# Nanobody mutations against a PknH-like extracellular domain-containing protein

The target was a PknH-like extracellular domain-containing protein from Micromonospora.

Target sequence: MRTKTGHEANLRVEASTPATAEEAASLYRGTRQATGMASAGPVAGVGEEAEAFTKQSTPGFKYAEYMVHSRTGNLVVKVWLAVGGDSFTPTETLAARAVAILSATRSAVPVA

Starting nanobody, numbered sequentially rather than by an antibody scheme: EVQLVESGGGLVQAGGSLRLSCVASGINIRGKALAWYRQPPGNERDWVATIAGDELFYADSVKGRFTVSRDNAKNTLYLQMNSLEPEDTATYYCWDFKHNIWGQGTLVTVSS

This is the structural model for those sequences.
């Protein structure tokens, strides 16, 4: 997917329903520990617990990454998105998009 | 200092409409990422709708019924709520993604 500037745009969405809430909590904590990105704090309104991470890099252009993941019962959802261009896309713009995508993903997964 | 002040809540019958307002001060809302959240009685805050630049996002539960917009001249964010259902009963909050600031909330009660 191309941005207005013709640079890279990427999206990854993952949803998982481990058998138990304990397994879901473990998966959630594992994602936190494995991210390698900087904490952007908790995120309201998209699960029982949710938090975000950011990263900026310059692989020939300004590349801004945002990841949010949430857990509700045994449902874990992760949304990672990134935009490259002539400047870093602001974190709040990425957050707004990620919250909407995460909410839509939660709505699409059957509640156990 | 940044402040958000919601208004326009009240009691309405199912099927009715309300327009909520969120007046911002201390920031210019033009182009910014702003959202509406709601907190049903006894529950967590849930994301409802976002405007970020020219992008609009809606939770599945409100798509087709609610419209978010802004008036840059009045520095005001709006939520037009149509076809209201009792499940829409909640305190509605305005949110600024950049500054992590909430308003005080405005109560909407939808009677059956």
């Amino acid at each position: 997917m191309r941005t207005k500037t013709g640079h890279e745009a990427n999206l990854r969405v993952e949803a998982s329903t481990p058998a138990t809430a304990e397994e879901a909590a473990s998966l959630y904590r594992g994602t936190r520990q494995a991210t390698g990105m900087a904490s952007a704090g908790p995120v309201a309104g998209v699960g029982e617990e949710a938090e975000a991470f950011t990263k900026q890099s310059t692989p020939g252009f300004k590349y801004a990454e945002y990841m949010v993941h949430s857990r509700t019962g045994n449902l874990v959802v992760k949304v990672w998105l990134a935009v490259g261009g002539d400047s870093f896309t602001p974190t709040e713009t990425l957050a707004a998009r990620a919250v909407a995508i995460l909410s839509a993903t939660r709505s699409a997964v059957p509640v156990a | 200092e940044v402040q958000l002040v919601e208004s326009g809540g009240g009691l309405v019958q199912a099927g009715g409409s309300l327009r909520l307002s969120c007046v911002a001060s201390g920031i210019n809302i033009r182009g910014k990422a702003l959202a509406w959240y709601r907190q049903p009685p006894g529950n967590e805050r849930d994301w409802v709708a976002t405007i970020a630049g020219d992008e609009l996002f809606y939770a599945d539960s409100v798509k087709g019924r609610f419209t978010v917009s802004r008036d840059n001249a009045k520095n005001t964010l709006y939520l037009q709520m149509n076809s209201l259902e009792p499940e829409d009963t909640a305190t509605y909050y305005c949110w600024d993604f950049k500054h992590n600031i909430w308003g005080q909330g405005t109560l909407v009660t939808v009677s059956s």

All structures and effects on binding were computed, not measured.

## Trial 1: E55D and F57L

In the binder's CDR2, Glu55 formed a salt bridge with target Arg97, and Phe57 rested against target Arg97 and Ala100. Built from the starting design, the E55D/F57L variant was predicted to be the weaker binder and was dropped.

Both smaller residues kept those partners. Elsewhere, binder Asp60 left target Ser107, and binder Glu44 approached target Glu48. The lost contact and the repulsion between two acids may have explained the decline.

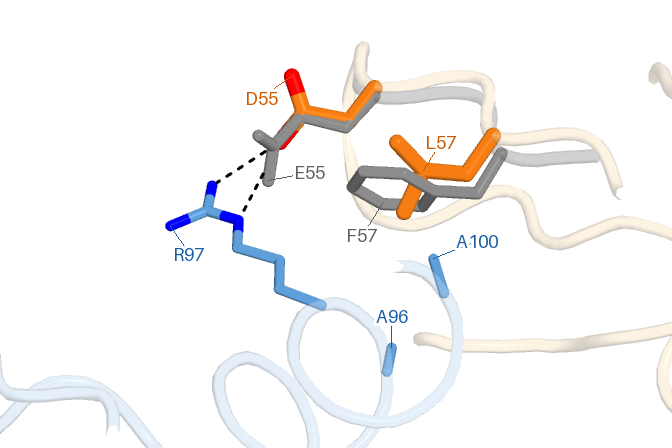
E55D and F57L beside target Ala96, Arg97 and Ala100, with old side chains gray, new ones orange and target residues blue. In every panel, a dashed line is a polar contact in that particular model; the text goes by what most predictions agree on, which may be fewer bonds.

## Trial 2: F97K and K98M

In CDR3, binder Phe97 lay against target Glu92, Ala95 and Ala96, while binder Lys98 also touched that glutamate. Predicted affinity following F97K and K98M turned out far lower.

The variant could not be placed reliably on the target. A charged lysine probably suited the alanine patch poorly, although the two mutations were not separated.

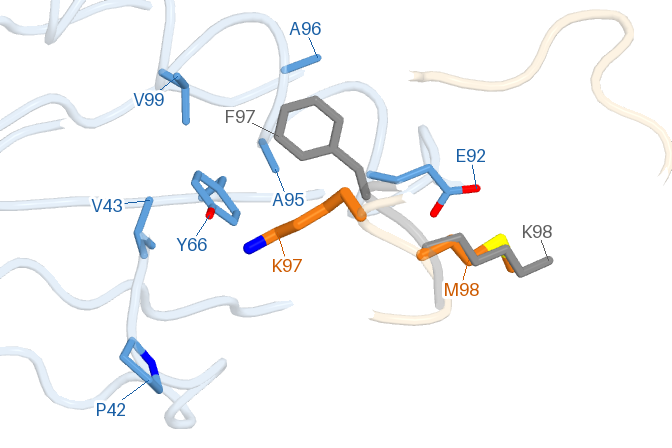
Overlay of F97K and K98M near target Glu92, Ala95, Ala96 and Val99.

## Trial 3: A59M and K98N

Binder Ala59, in CDR2, grazed target Ser103, and binder Lys98 leaned on target Glu92. On this prediction, A59M with K98N would make binding much weaker.

No dependable binding geometry emerged, so there were no contacts to show which mutation was responsible.

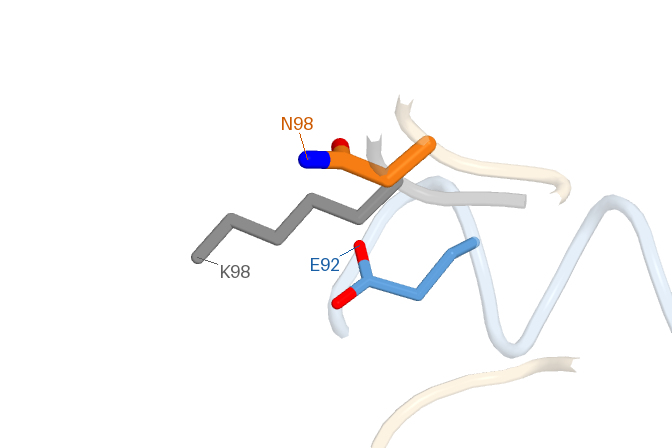
K98N beside target Glu92.

## Trial 4: A59V and F97G

This pair enlarged binder Ala59, near target Ser103, and removed the binder's Phe97 ring from target Glu92, Ala95 and Ala96. Our model estimated that A59V with F97G greatly diminished binding.

The binder's position became uncertain. Glycine offered no side chain to cover the alanines, a plausible cost, though the valine could also have contributed.

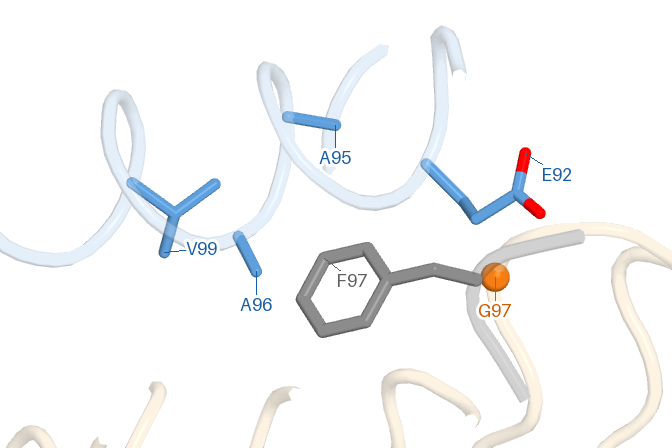
Overlay of F97G near target Glu92, Ala95, Ala96 and Val99.

## Trial 5: E55Y

Tyrosine replaced binder Glu55, the salt-bridge partner of target Arg97. On a quick computational pass, E55Y seemed to hurt binding severely.

No convincing complex formed. This single mutation suggested that the position needed its negative charge, could not house a large ring, or both.

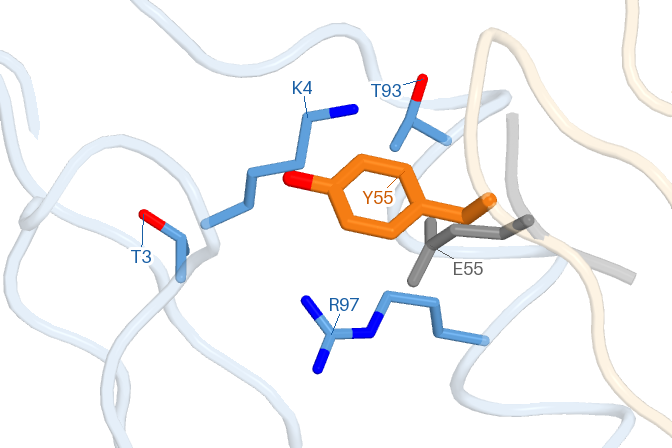
E55Y with target Thr3, Lys4, Thr93 and Arg97.

## Trial 6: N28S

Binder Asn28, in CDR1, had no consistent contact with the target. With N28S on the binder, predicted affinity roughly matched that of the working design, which remained the starting sequence.

Serine found no partner either, probably because the position lay outside the interface.

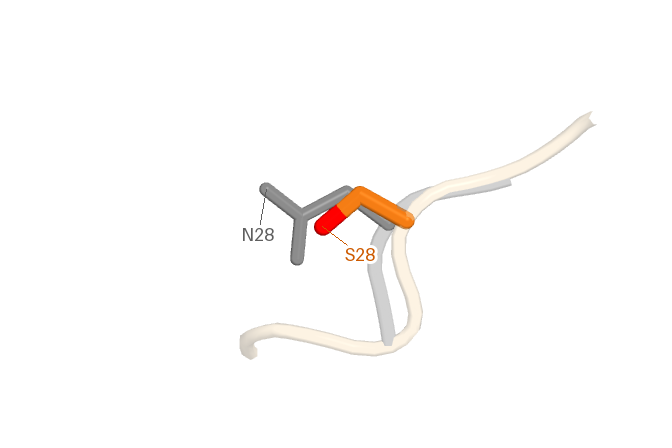
N28S, with no target residue close enough to draw.

## Trial 7: A52L and F57L

In CDR2, binder Ala52 only brushed target Ala96, while binder Phe57 met target Arg97 and Ala100. The A52L/F57L variant was predicted to be a much stronger binder and became the working design.

Binder Leu52 packed against target Thr93 and Arg97, and binder Leu57 kept only target Ala100. Binder Ala33 eased off target Glu92, and binder Tyr37 lost its hydrogen bond to the backbone of target Ala44. The longer side chain at 52 plausibly filled a gap against the nonpolar parts of the threonine and arginine, but neither mutation was tested alone.

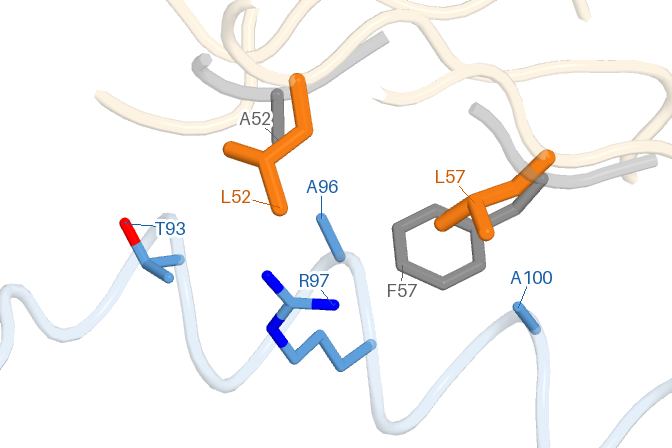
A52L and F57L with target Thr93, Ala96, Arg97 and Ala100.

## Trial 8: A33R and L52W

Binder Ala33, in CDR1, lightly touched target Glu92 and Ala96, and binder Leu52 sat against target Thr93 and Arg97. Computed affinity following A33R and L52W turned out far lower than the working design's.

The model found no trustworthy placement. Although arginine could in principle have paired with the glutamate, two such large residues may have crowded the target helix.

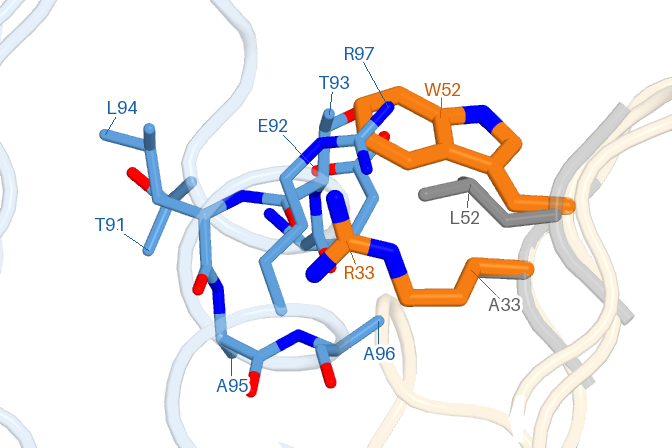
Overlay of A33R and L52W along target Thr91 through Arg97.

## Trial 9: K98G

This mutation removed the binder's Lys98 side chain, which rested on target Glu92. On this prediction, K98G would make binding about the same, so the lysine stayed.

Glycine made only a glancing contact with the glutamate. The lysine's packing and charge therefore appeared dispensable.

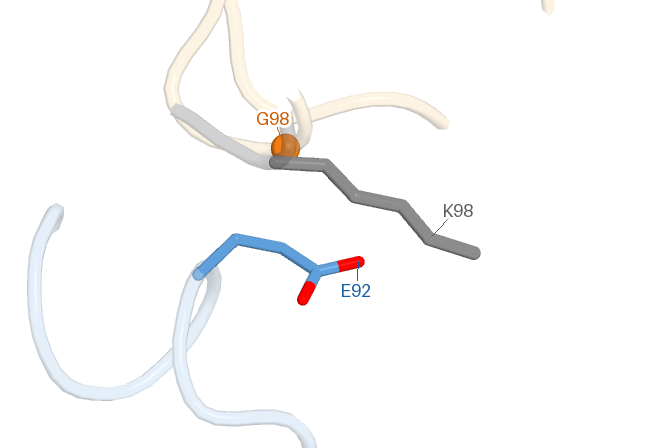
K98G beside target Glu92.

## Trial 10: R30K

Binder Arg30, in CDR1, had no lasting partner on the target. Our model estimated that R30K did not appreciably change binding, and it was not kept.

Lysine preserved the charge and likewise made no regular contact, which likely explained the tolerance.

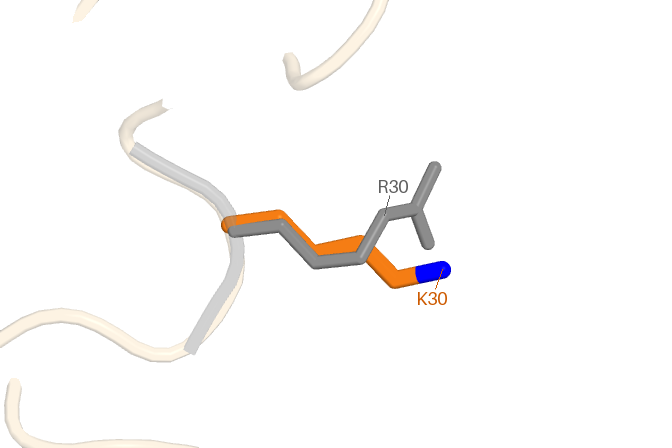
R30K, with no target residue within drawing range.

## Trial 11: A33N and L52S

Polar residues replaced binder Ala33, at the edge of target Glu92 and Ala96, and binder Leu52, against target Thr93 and Arg97. In the calculation, A33N with L52S seemed to hurt binding badly.

The bound orientation was unresolved. Serine was probably too short and polar to replace leucine's packing, while asparagine may have fitted poorly where alanine had been.

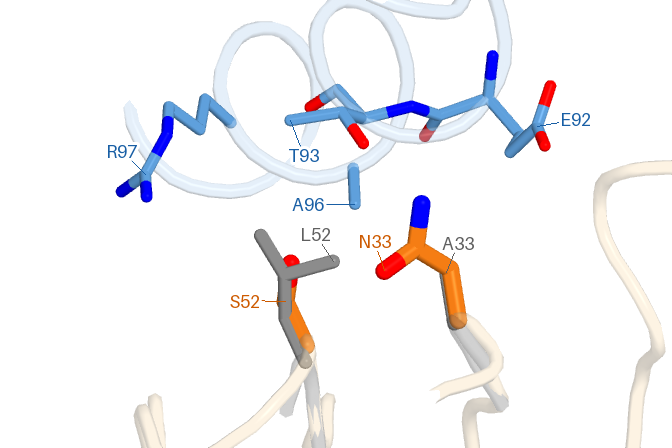
Overlay of A33N and L52S near target Glu92, Thr93, Ala96 and Arg97.

## Trial 12: L52W and E55Y

Binder Leu52 and Glu55 both engaged target Arg97, one by packing and the other by charge. With L52W and E55Y on the binder, predicted affinity decreased sharply relative to the working design.

No reliable complex emerged. E55Y alone had been very damaging in the starting design and may have sufficed here, leaving the tryptophan's share unknown.

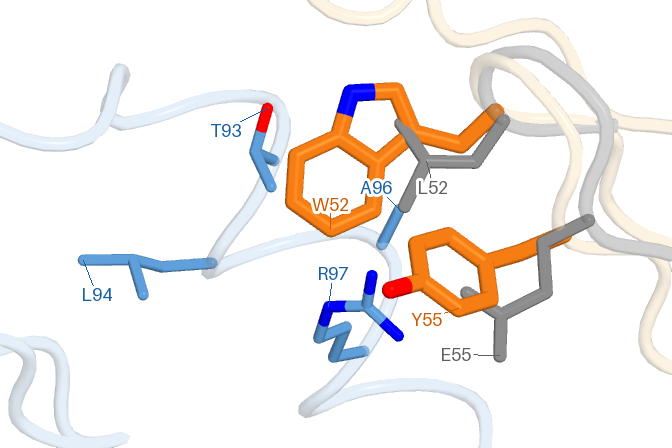
Overlay of L52W and E55Y near target Thr93, Leu94, Ala96 and Arg97.

## Trial 13: N100R

Binder Asn100, in CDR3, made no persistent target contact. The N100R variant, built from the working design, was predicted to be the stronger binder, and the mutation was carried forward.

Binder Arg100 formed a hydrogen bond to the backbone of Pro42 in a target loop. Arginine's length probably let it reach a carbonyl oxygen that asparagine could not.

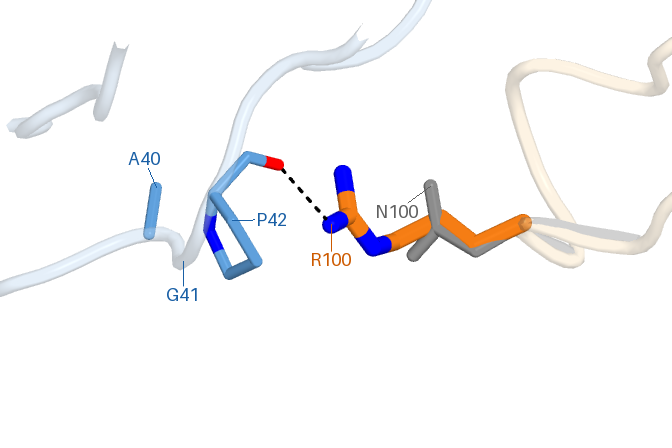
N100R with target Ala40, Gly41 and Pro42.

## Trial 14: L52E and E55Q

This pair put a charge at binder Leu52, against target Thr93 and Arg97, and neutralized binder Glu55, that arginine's partner. Modelled affinity following L52E and E55Q turned out lower.

The binder adopted a different pose. Its Glu52 hydrogen-bonded with target Arg2, His7 and the Glu8 backbone and touched target Phe61, but lay near the like charge of target Glu8. Binder Gln55 merely skimmed target Arg2, Gly6 and His7. Disturbing both the packing and the salt bridge may have made the original site less favorable.

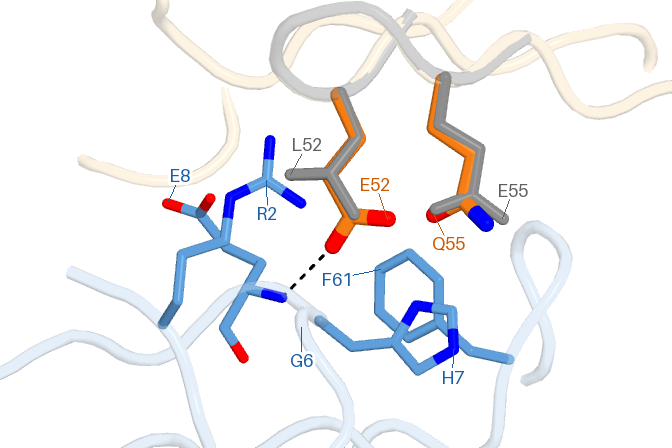
Overlay of L52E and E55Q with target Arg2, Gly6, His7, Glu8 and Phe61.

## Trial 15: K98N

Binder Lys98 still lay against target Glu92. On this prediction, K98N alone would make binding weaker.

Asparagine kept that contact, while binder Tyr37 lost its packing against target Ala44. Since glycine had been tolerated earlier, lost charge alone was an unlikely cause, and the local contacts did not explain the result.

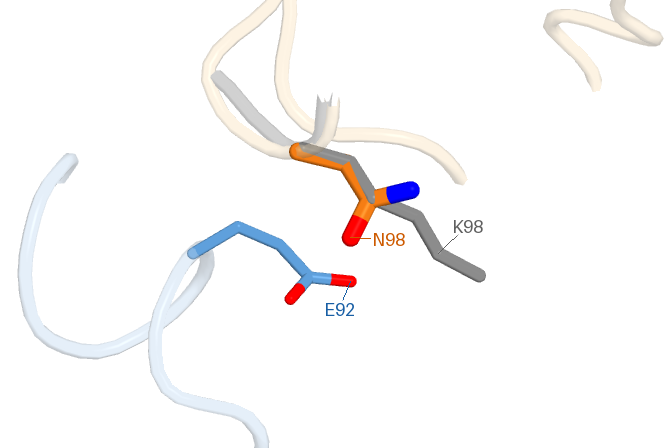
K98N next to target Glu92.

## Trial 16: A33G and F97V

Both mutations trimmed side chains: binder Ala33 grazed target Glu92 and Ala96, and binder Phe97 covered those residues and target Ala95. Our model estimated that A33G with F97V greatly diminished binding.

The binder's Gly33 backbone hydrogen-bonded to target Glu92, the only packing partner left to binder Val97. Binder Leu52 traded target Arg97 for Glu92, and binder Leu57 gained target Ala96. Binder Asp60 and Lys98 lost target Ser107 and Glu92, respectively. The new contacts apparently did not make up for the losses, though neither mutation was isolated.

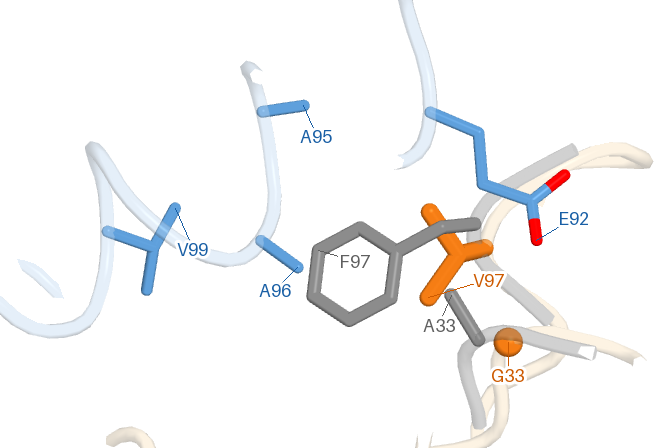
A33G and F97V with target Glu92, Ala95, Ala96 and Val99.

## The resulting design

The best design carried A52L, F57L and N100R. It had a confidently modelled interface and was predicted to bind far better than the start.

Final sequence: EVQLVESGGGLVQAGGSLRLSCVASGINIRGKALAWYRQPPGNERDWVATILGDELLYADSVKGRFTVSRDNAKNTLYLQMNSLEPEDTATYYCWDFKHRIWGQGTLVTVSS

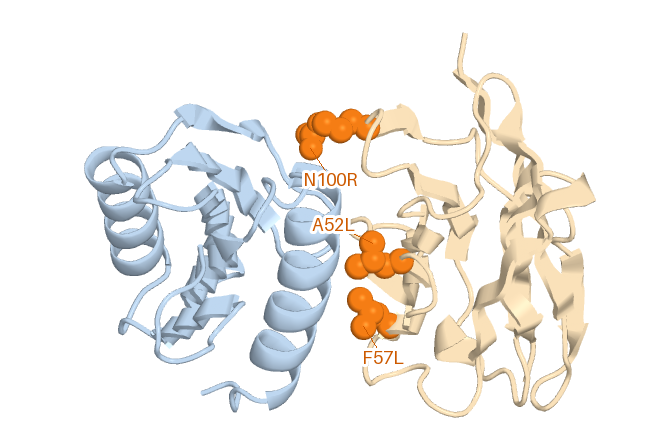
The whole final complex, with the target pale blue, the binder pale orange and the A52L, F57L and N100R side chains as orange spheres.

## What the predictions favored

The predictions favored nonpolar side chains along the target's alanine-rich helix: binder Phe97 over target Ala95 and Ala96, binder Leu52 against target Thr93 and Arg97, and binder Leu57 on target Ala100. They also favored glutamate at binder position 55, paired with target Arg97, and a long hydrogen-bond donor, arginine, at binder position 100 to reach the backbone of target Pro42.

The binder's framework supplied further contacts, none tested by mutation. Its Tyr37, Arg45, Trp47 and Trp102 held the target loop at Ala44 and Gly45. Binder Trp47 also met target Val99, Ala100 and Ser103, and binder Asp60 met target Ser107.

On the binder, N28S, R30K and K98G made little predicted difference, while tyrosine at 55 and asparagine at 98 were each disfavored. The predictions also argued against replacing its Phe97, Leu52 or Ala33, or enlarging its Ala59, although that evidence came only from paired mutations.